# Side-chain swaps in a nanobody against an Armatimonadota transcriptional regulator

The target is a transcriptional regulator from Armatimonadota, or possibly one domain of it.

Target sequence: MACHKIFEALGDPTRLAIVERLSINGPTPTVELVSDLGMTRQAATKHLQILENSGIVRSETKGRVILRMVEPAAMHEAKDWMDRHAQRWSRRLDALASYLDG

Starting nanobody, numbered sequentially along the chain: QVQLVESGGGLVQAGGSLRLSCAASGSSFRLLVMGWYRQAPGKQREVVATSYGGDTTYYADSVKGRFTISRDNDKNTVDLQMNNLKPEDTADYYCRALVEDSSGIYRDYWGQGTQVTVSS

The two are predicted to dock like this:
């Protein structure tokens, strides 16, 4: 499990925007995705490679297009990690608050 | 620096056919994607059909089997053959071209639109 790779890949404003757009629109041809980013094809492809290497994005070739899409399992992993630690931290804060009140 | 001009719209009875054409002109660009979008009054613009080159095409579910997109790279044109037209196909139809400029930046261009009205 490589949660740190997921968070590292998302630690960039451009890569966050890419993932947001794919989450909203679903599978998207690379050429359409690149047109939205306002950068060169080469620069955009580098961001997509980082996202793919992290497991957040996967690709599927259909004829002359490469479709990019979010990998739900990777997103669920990151969410679960955050939820578990936020929940544990809330219980520790409640315990501390009870102690200080006593 | 790319200009798109649509033609072929008009009034047609339900069940009829129309052929839309779009010509791209300009210099120093590489044509990546051409397609057709439409916008009915009070609705958002939606994709109708897209040509990604070769035989790779996309069609909206509402037009599959009735509409055919075709592209002529020698003339820099894209056509939309619309058969078995229905009143719900009534809209302004817009040509779109996605190009790569000499710097490697992708840019979208849109035509002025051509009105299609399908009477029942």
């Amino acid at each position: 499990m490589a949660c740190h790779k997921i968070f590292e890949a998302l630690g960039d404003p451009t890569r966050l925007a890419i993932v947001e757009r794919l989450s909203i629109n679903g599978p998207t041809p690379t050429v359409e995705l690149v047109s939205d980013l306002g950068m060169t094809r080469q620069a955009a492809t580098k961001h997509l490679q980082i996202l793919e290497n992290s497991g957040i994005v996967r690709s599927e070739t259909k004829g002359r297009v490469i479709l990019r899409m979010v990998e739900p399992a990777a997103m669920h992993e990151a969410k679960d990690w955050m939820d578990r630690h936020a929940q544990r931290w809330s219980r520790r804060l409640d315990a501390l608050a009870s102690y200080l009140d006593g | 620096q790319v200009q798109l001009v649509e033609s072929g719209g008009g009034l047609v009875q339900a069940g009829g056919s129309l052929r839309l054409s779009c010509a791209a002109s300009g210099s120093s660009f590489r044509l990546l994607v051409m397609g057709w979008y439409r916008q009915a009054p009070g609705k958002q613009r939606e994709v109708v059909a897209t040509s990604y080159g070769g035989d790779t095409t996309y069609y909206a579910d509402s037009v599959k089997g009735r509409f055919t997109i075709s592209r002529d790279n020698d003339k820099n044109t894209v056509d939309l053959q619309m058969n078995n037209l229905k009143p719900e196909d009534t809209a302004d139809y817009y040509c779109r071209a996605l190009v790569e400029d000499s710097s490697g930046i992708y840019r979208d261009y849109w035509g002025q639109g051509t009105q299609v009205t399908v009477s029942s």

All structures and outcomes here are computed predictions, and none comes from an experiment.

## Design 1: L98A and I105R

The starting nanobody is the first parent. In its CDR3, L98 rests against target V31 and S35, and I105 against target M39 and T40. With L98A and I105R, predicted affinity falls sharply. No reliable binding pose emerges. Alanine may be too small to cover V31, although the pair does not separate the two effects.

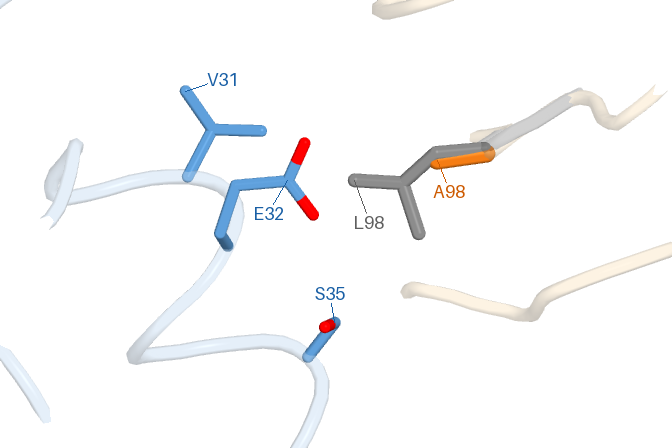
L98A overlaid on the parent's pose near V31, E32 and S35, with the old side chain gray, the new one orange and target residues blue. Throughout, dashed lines are the polar contacts of just the one model drawn; the description keeps to bonds found in a majority of the models.

## Design 2: Y52R and G104F

Y52 in CDR2 contacts target P29 and V65 and hydrogen-bonds to target E32, while G104 in CDR3 makes a backbone hydrogen bond with target R41. Swapping them for arginine and phenylalanine is strongly disfavored by the calculation, and the pose is uncertain. Arginine could pair with E32 but probably replaces the ring's packing poorly, and phenylalanine may crowd the loop.

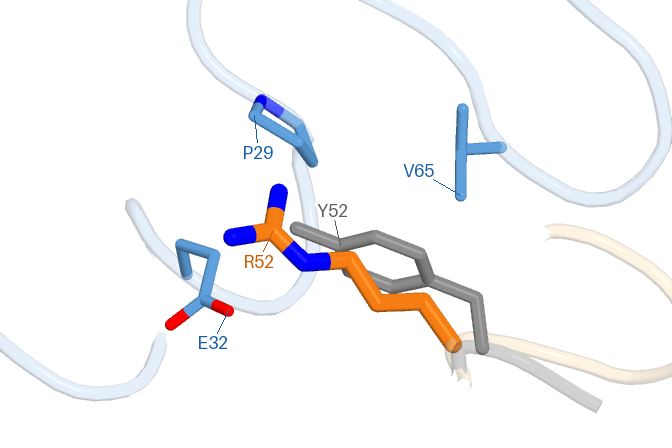
Y52R overlaid on the parent's pose, with target P29, E32 and V65.

## Design 3: S103T and I105N

S103 in CDR3 only grazes target T40, whereas I105 lies against both T40 and M39. After S103T and I105N, predicted affinity is much lower, with no dependable pose. The short, polar asparagine may cover this target loop poorly, but threonine could also contribute.

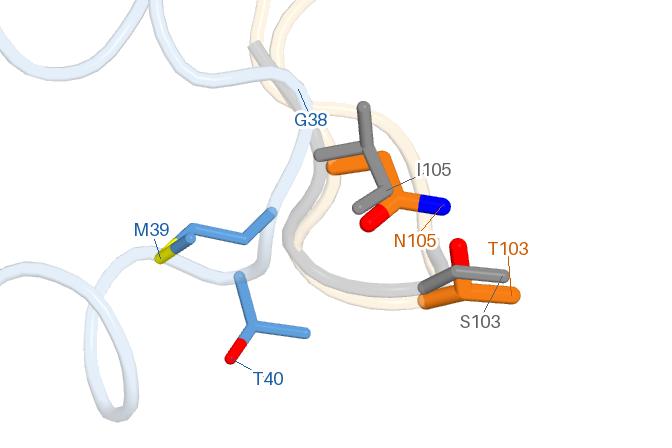
S103T and I105N overlaid on the parent's pose, with target G38, M39 and T40.

## Design 4: G54D and R96S

This design swaps G54 in CDR2, at the fringe of target R64, and R96 in CDR3, which forms a salt bridge with target E32. Predicted affinity decreases greatly, and the binder's placement is unresolved. Both swaps make the binder more negative, which may suit the acidic helix around E32 badly.

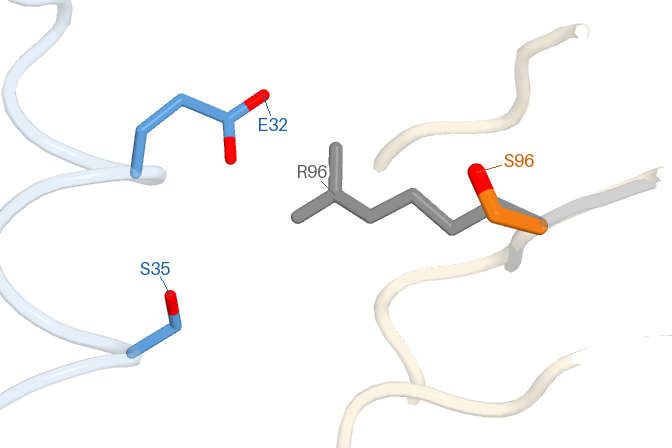
R96S overlaid on the parent's pose, with target E32 and S35.

## Design 5: T56R and L98Q

T56 in CDR2 hydrogen-bonds to the backbone of target R64 and packs against R64 and V65, while L98 covers target V31 and S35. T56R with L98Q leaves predicted affinity far lower and the pose undefined. Charge repulsion from R64 and a polar amide over V31 are both plausible causes.

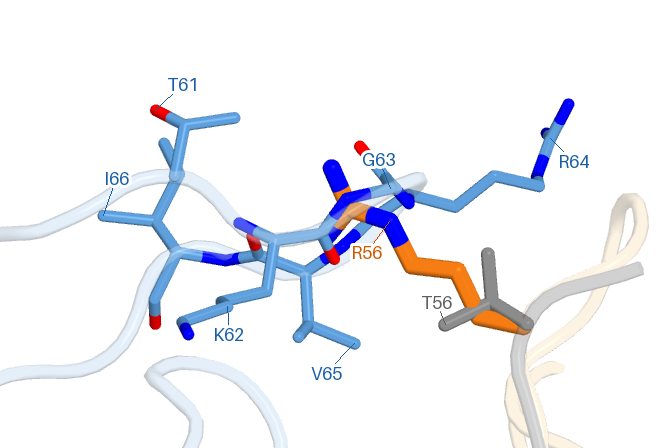
T56R overlaid on the parent's pose, with target K62 through V65.

## Design 6: Y52N and G104Y

Asparagine replaces Y52, which spans target P29, E32 and V65, and tyrosine replaces G104 beside target R41. The calculation heavily disfavors the pair and settles on no clear pose. As in design 2, the cause could be the ring lost at 52, the ring added at 104, or both.

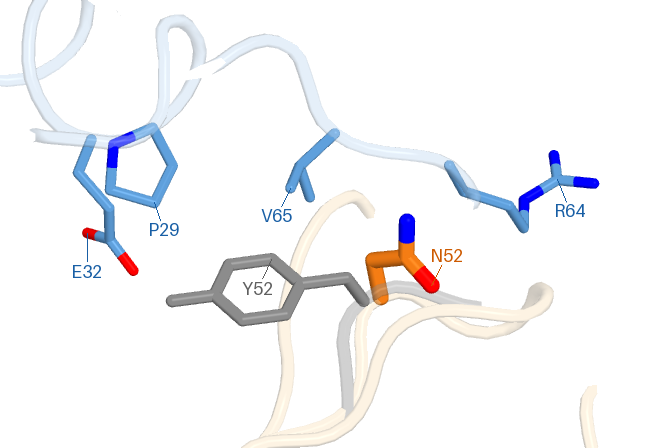
Y52N overlaid on the parent's pose, with target P29, E32, R64 and V65.

## Design 7: G53N and R96S

G53 in CDR2 brushes target R64, and R96 pairs with target E32. With both swapped, predicted affinity falls steeply and no trustworthy pose remains. Sharing R96S with design 4 casts suspicion on the lost positive charge, although each design also removes a CDR2 glycine.

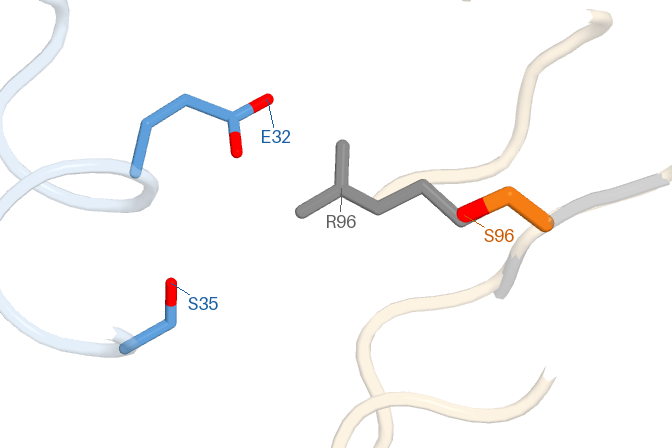
R96S overlaid on the parent's pose, beside target E32 and S35.

## Design 8: G53D and G54W

Both CDR2 glycines, each in marginal contact with target R64, receive side chains. Predicted affinity decreases, less drastically than in the preceding designs, and the pose is again uncertain. Such light contacts do not explain the loss, though the turn may need glycine's flexibility.

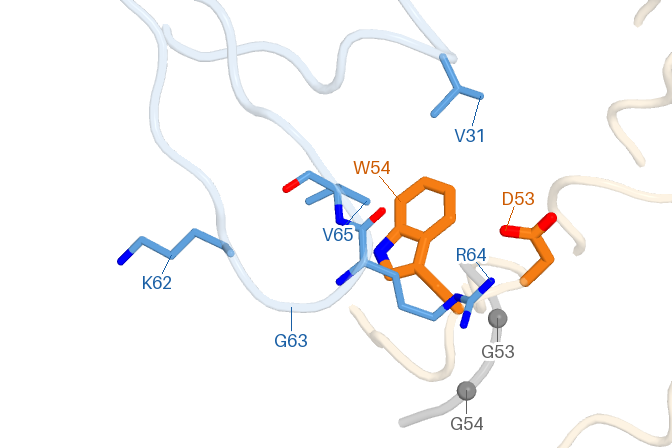
G53D and G54W overlaid on the parent's pose, with target V31 and K62 through V65.

## Design 9: L98I and I105R

L98, over target V31 and S35, becomes isoleucine, and I105, against target M39 and T40, becomes arginine. Predicted affinity rises, and this design becomes the parent.

I98 keeps leucine's contacts and also reaches target E32. R105 packs against target G38 and T40 and hydrogen-bonds to the G38 backbone, while binder Y106 gains a backbone hydrogen bond with target M39. Design 1 differs only in having alanine at 98, so its loss points to a need for nonpolar bulk there. How the present gain divides between the swaps is unknown.

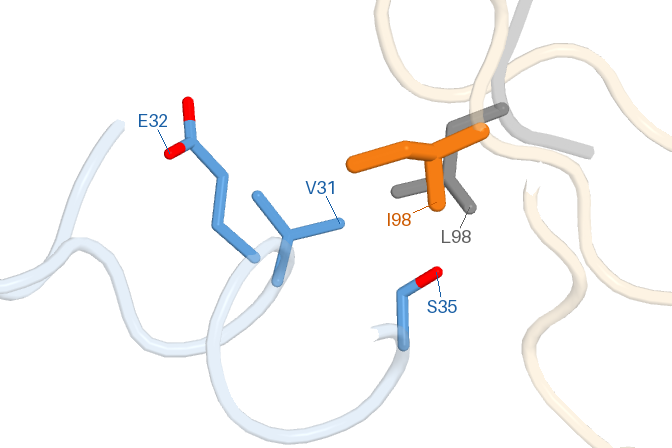
L98I with target V31, E32 and S35.

## Design 10: G104A and Y106D

In the new parent, G104 only skims target M39, T40 and R41. Its CDR3 neighbor Y106 packs against target V31, V34, S35 and R41, besides bonding to the M39 backbone. G104A with Y106D is strongly disfavored by the calculation and yields no credible pose. Aspartate probably cannot fill the ring's space, although alanine's share is unknown.

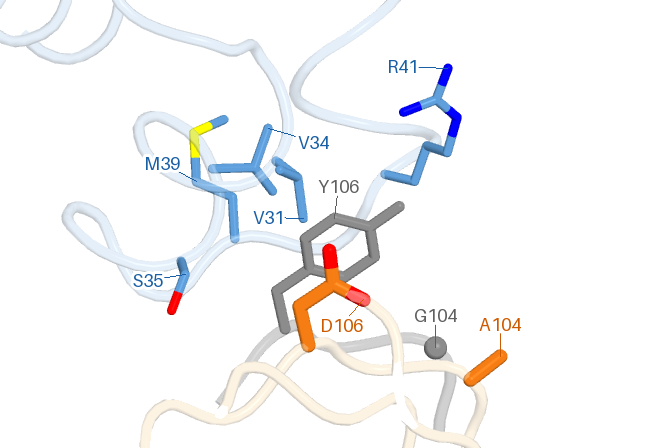
G104A and Y106D overlaid on the parent's pose, with target V31, V34, S35, M39 and R41.

## Design 11: V33M and G104S

V33 in CDR1, which touches target V31, is swapped for methionine, and the lightly engaged G104 for serine. Predicted affinity increases, and both swaps pass into the next parent. M33 packs against target E32, and S104 forms a backbone hydrogen bond and a further hydrogen bond with target R41. Either methionine's reach or the firmer hold on R41 could account for the gain.

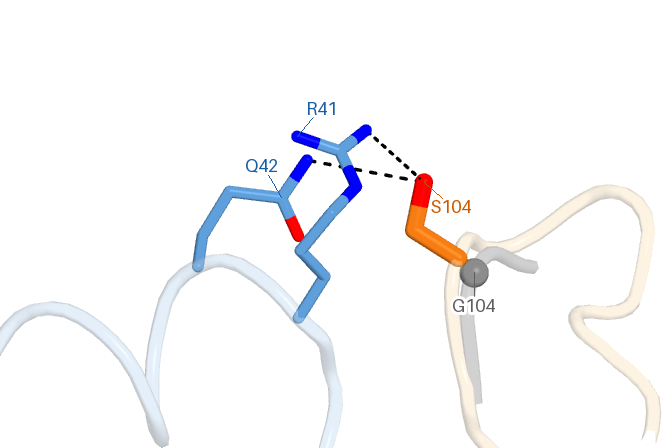
G104S with target R41 and Q42.

## Design 12: M33V and D108T

M33, against target E32, reverts to valine, and threonine replaces D108, a CDR3 residue close to the like-charged target D36. Predicted affinity is essentially unchanged, so the parent stays.

V33 returns to target V31, and T108 hydrogen-bonds to target S35 through backbone and side chain. Binder R96 regains its salt bridge with target E32, R105 touches target M39, and R30 moves away from the like-charged target R41. However, R41 loses a salt bridge with binder E100 and its backbone bond with S104. These gains and losses may cancel.

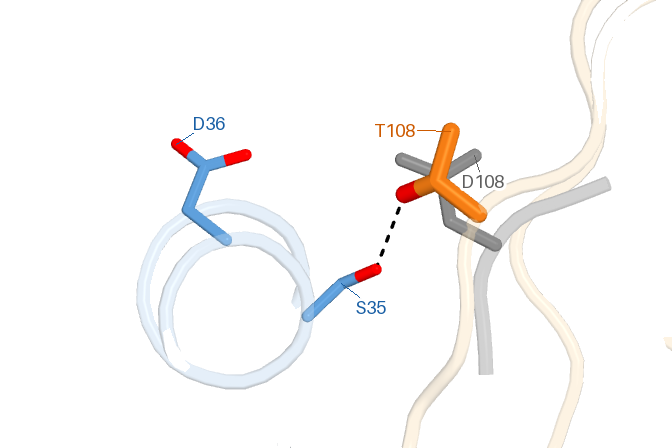
D108T with target S35 and D36.

## Design 13: S104T and Y106E

S104 hydrogen-bonds to target R41, and Y106 lies between R41 and the target's V31–S35 helix. With threonine and glutamate in their places, predicted affinity is far lower and the pose is unreliable. A charged chain is probably a poor substitute for the ring, and threonine's branch may add crowding.

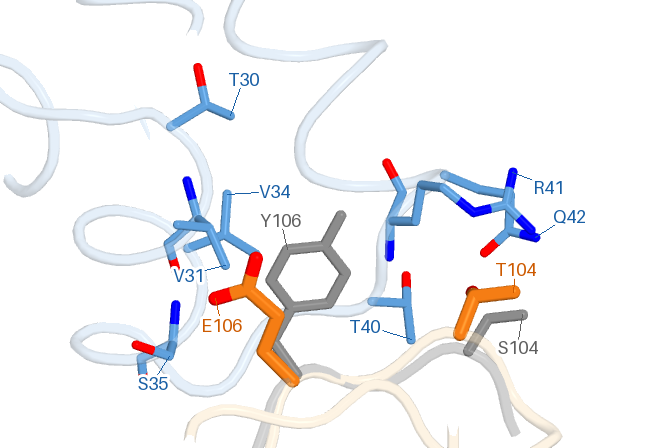
S104T and Y106E overlaid on the parent's pose, with target V31, V34, S35 and R41.

## Design 14: T56R and Y106F

Arginine replaces T56, against target R64 and V65, and phenylalanine replaces Y106, against target V31, V34, S35 and R41. Predicted affinity falls by a wide margin, without a convincing pose. Because the ring survives and T56R also appears in design 5, repulsion from R64 is a reasonable suspect. A role for the tyrosine hydroxyl remains possible.

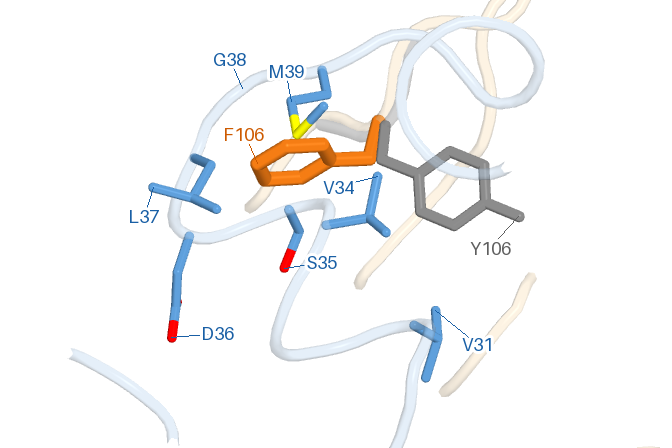
Y106F overlaid on the parent's pose, with target V31, V34, S35 and M39.

## Design 15: I98A and S104G

I98 covers target V31, E32 and S35, and S104 bonds to target R41. Trimming them to alanine and glycine makes predicted affinity decrease sharply and leaves the pose undetermined. Earlier parents carry G104, so lost bulk at 98 is the likelier cause, consistent with design 1.

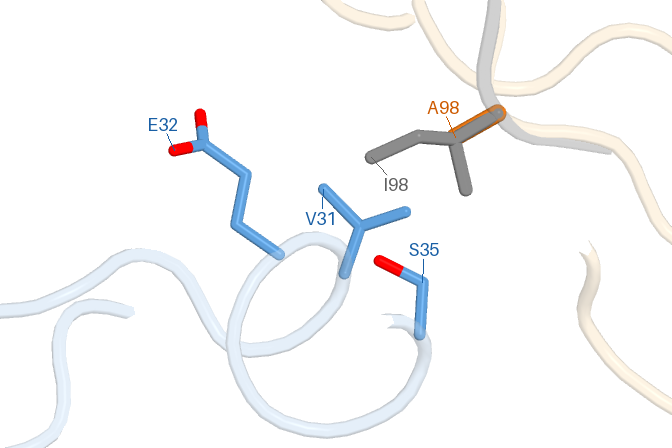
I98A overlaid on the parent's pose, with target V31, E32 and S35.

## Design 16: S104N and Y106P

Both swapped residues contact target R41, and Y106 also bonds to the backbone of target M39. The combination is strongly disfavored by the calculation, with no well-defined pose. Proline lacks both the aromatic ring and a backbone NH, and may distort the loop. Asparagine's effect cannot be separated.

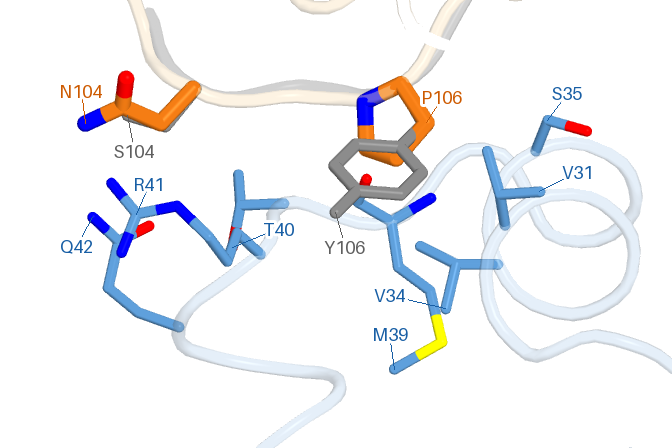
S104N and Y106P overlaid on the parent's pose, with target V31, V34, M39 and R41.

## Design 17: Y106E and D108L

Glutamate replaces Y106, between the target helix and R41, and leucine replaces D108, near target D36. Predicted affinity is much lower. The binder adopts a different pose, in which E106 forms a salt bridge with target R41 and L108 just grazes target V31, E32 and S35. The new charge pair apparently cannot make up for the ring's packing.

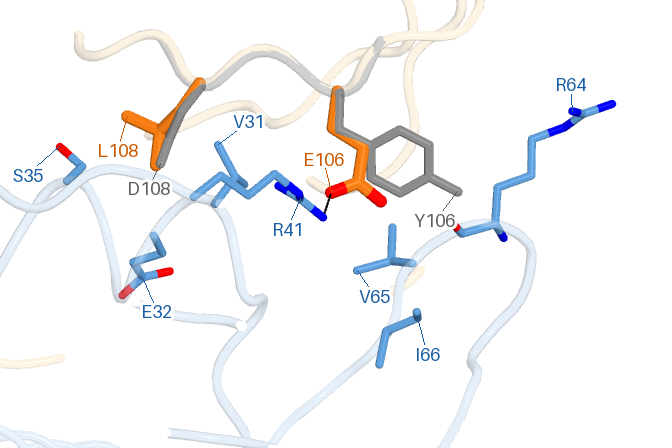
Y106E and D108L with the parent laid onto the new pose, near target V31, E32, S35 and R41.

## Design 18: S104G and D108T

S104, hydrogen-bonded to target R41, returns to glycine, and D108, near target D36, becomes threonine. Predicted affinity rises, and both swaps are kept.

G104 retains the backbone bond to R41, so serine's hydroxyl appears dispensable. T108 hydrogen-bonds to target S35 and removes a negative charge beside D36. D108T brings no net gain alongside V33 and S104 in design 12, so any benefit seems to depend on the surrounding residues.

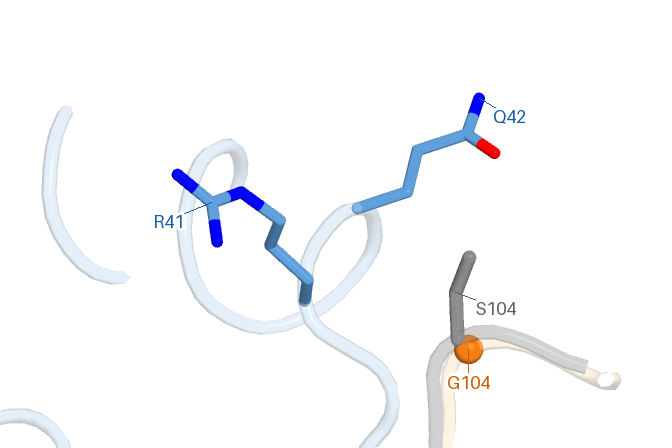
S104G with target R41 and Q42.

## The final design

Design 18 is the best overall, with a confidently modelled interface and a predicted affinity far above the starting nanobody's. It carries V33M, L98I, I105R and D108T.

Final sequence: QVQLVESGGGLVQAGGSLRLSCAASGSSFRLLMMGWYRQAPGKQREVVATSYGGDTTYYADSVKGRFTISRDNDKNTVDLQMNNLKPEDTADYYCRAIVEDSSGRYRTYWGQGTQVTVSS

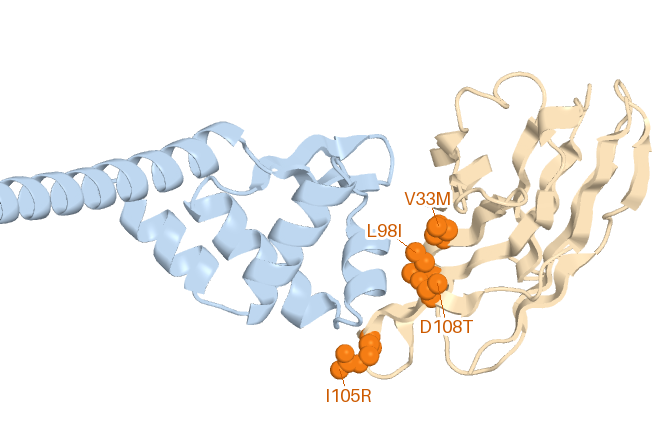
The final complex, with the target pale blue, the binder pale orange and side chains that differ from the start as orange spheres.

## What the target wants from a binder

Every design pairs two swaps, so most preferences are inferred. The predictions favor nonpolar cover on the target's V31–S35 helix, with isoleucine at binder position 98, tyrosine at 106 and, less certainly, methionine at 33. Along the target's G38–R41 stretch, they favor backbone hydrogen bonds, with a small glycine or serine at 104 and arginine fitting at 105.

Near the acidic target residues E32 and D36, the calculation favors a neutral hydrogen-bonding threonine at 108 and keeping R96, which pairs with D36 in the final model. In CDR2, it favors keeping Y52 against target P29, V31, E32 and V65, T56 against target R64, and the glycines at 53 and 54.

The predictions disfavor designs that shrink 98 or make it polar, replace either tyrosine, put a ring at 104, remove the charge at 96, or place arginine at 56 beside target R64.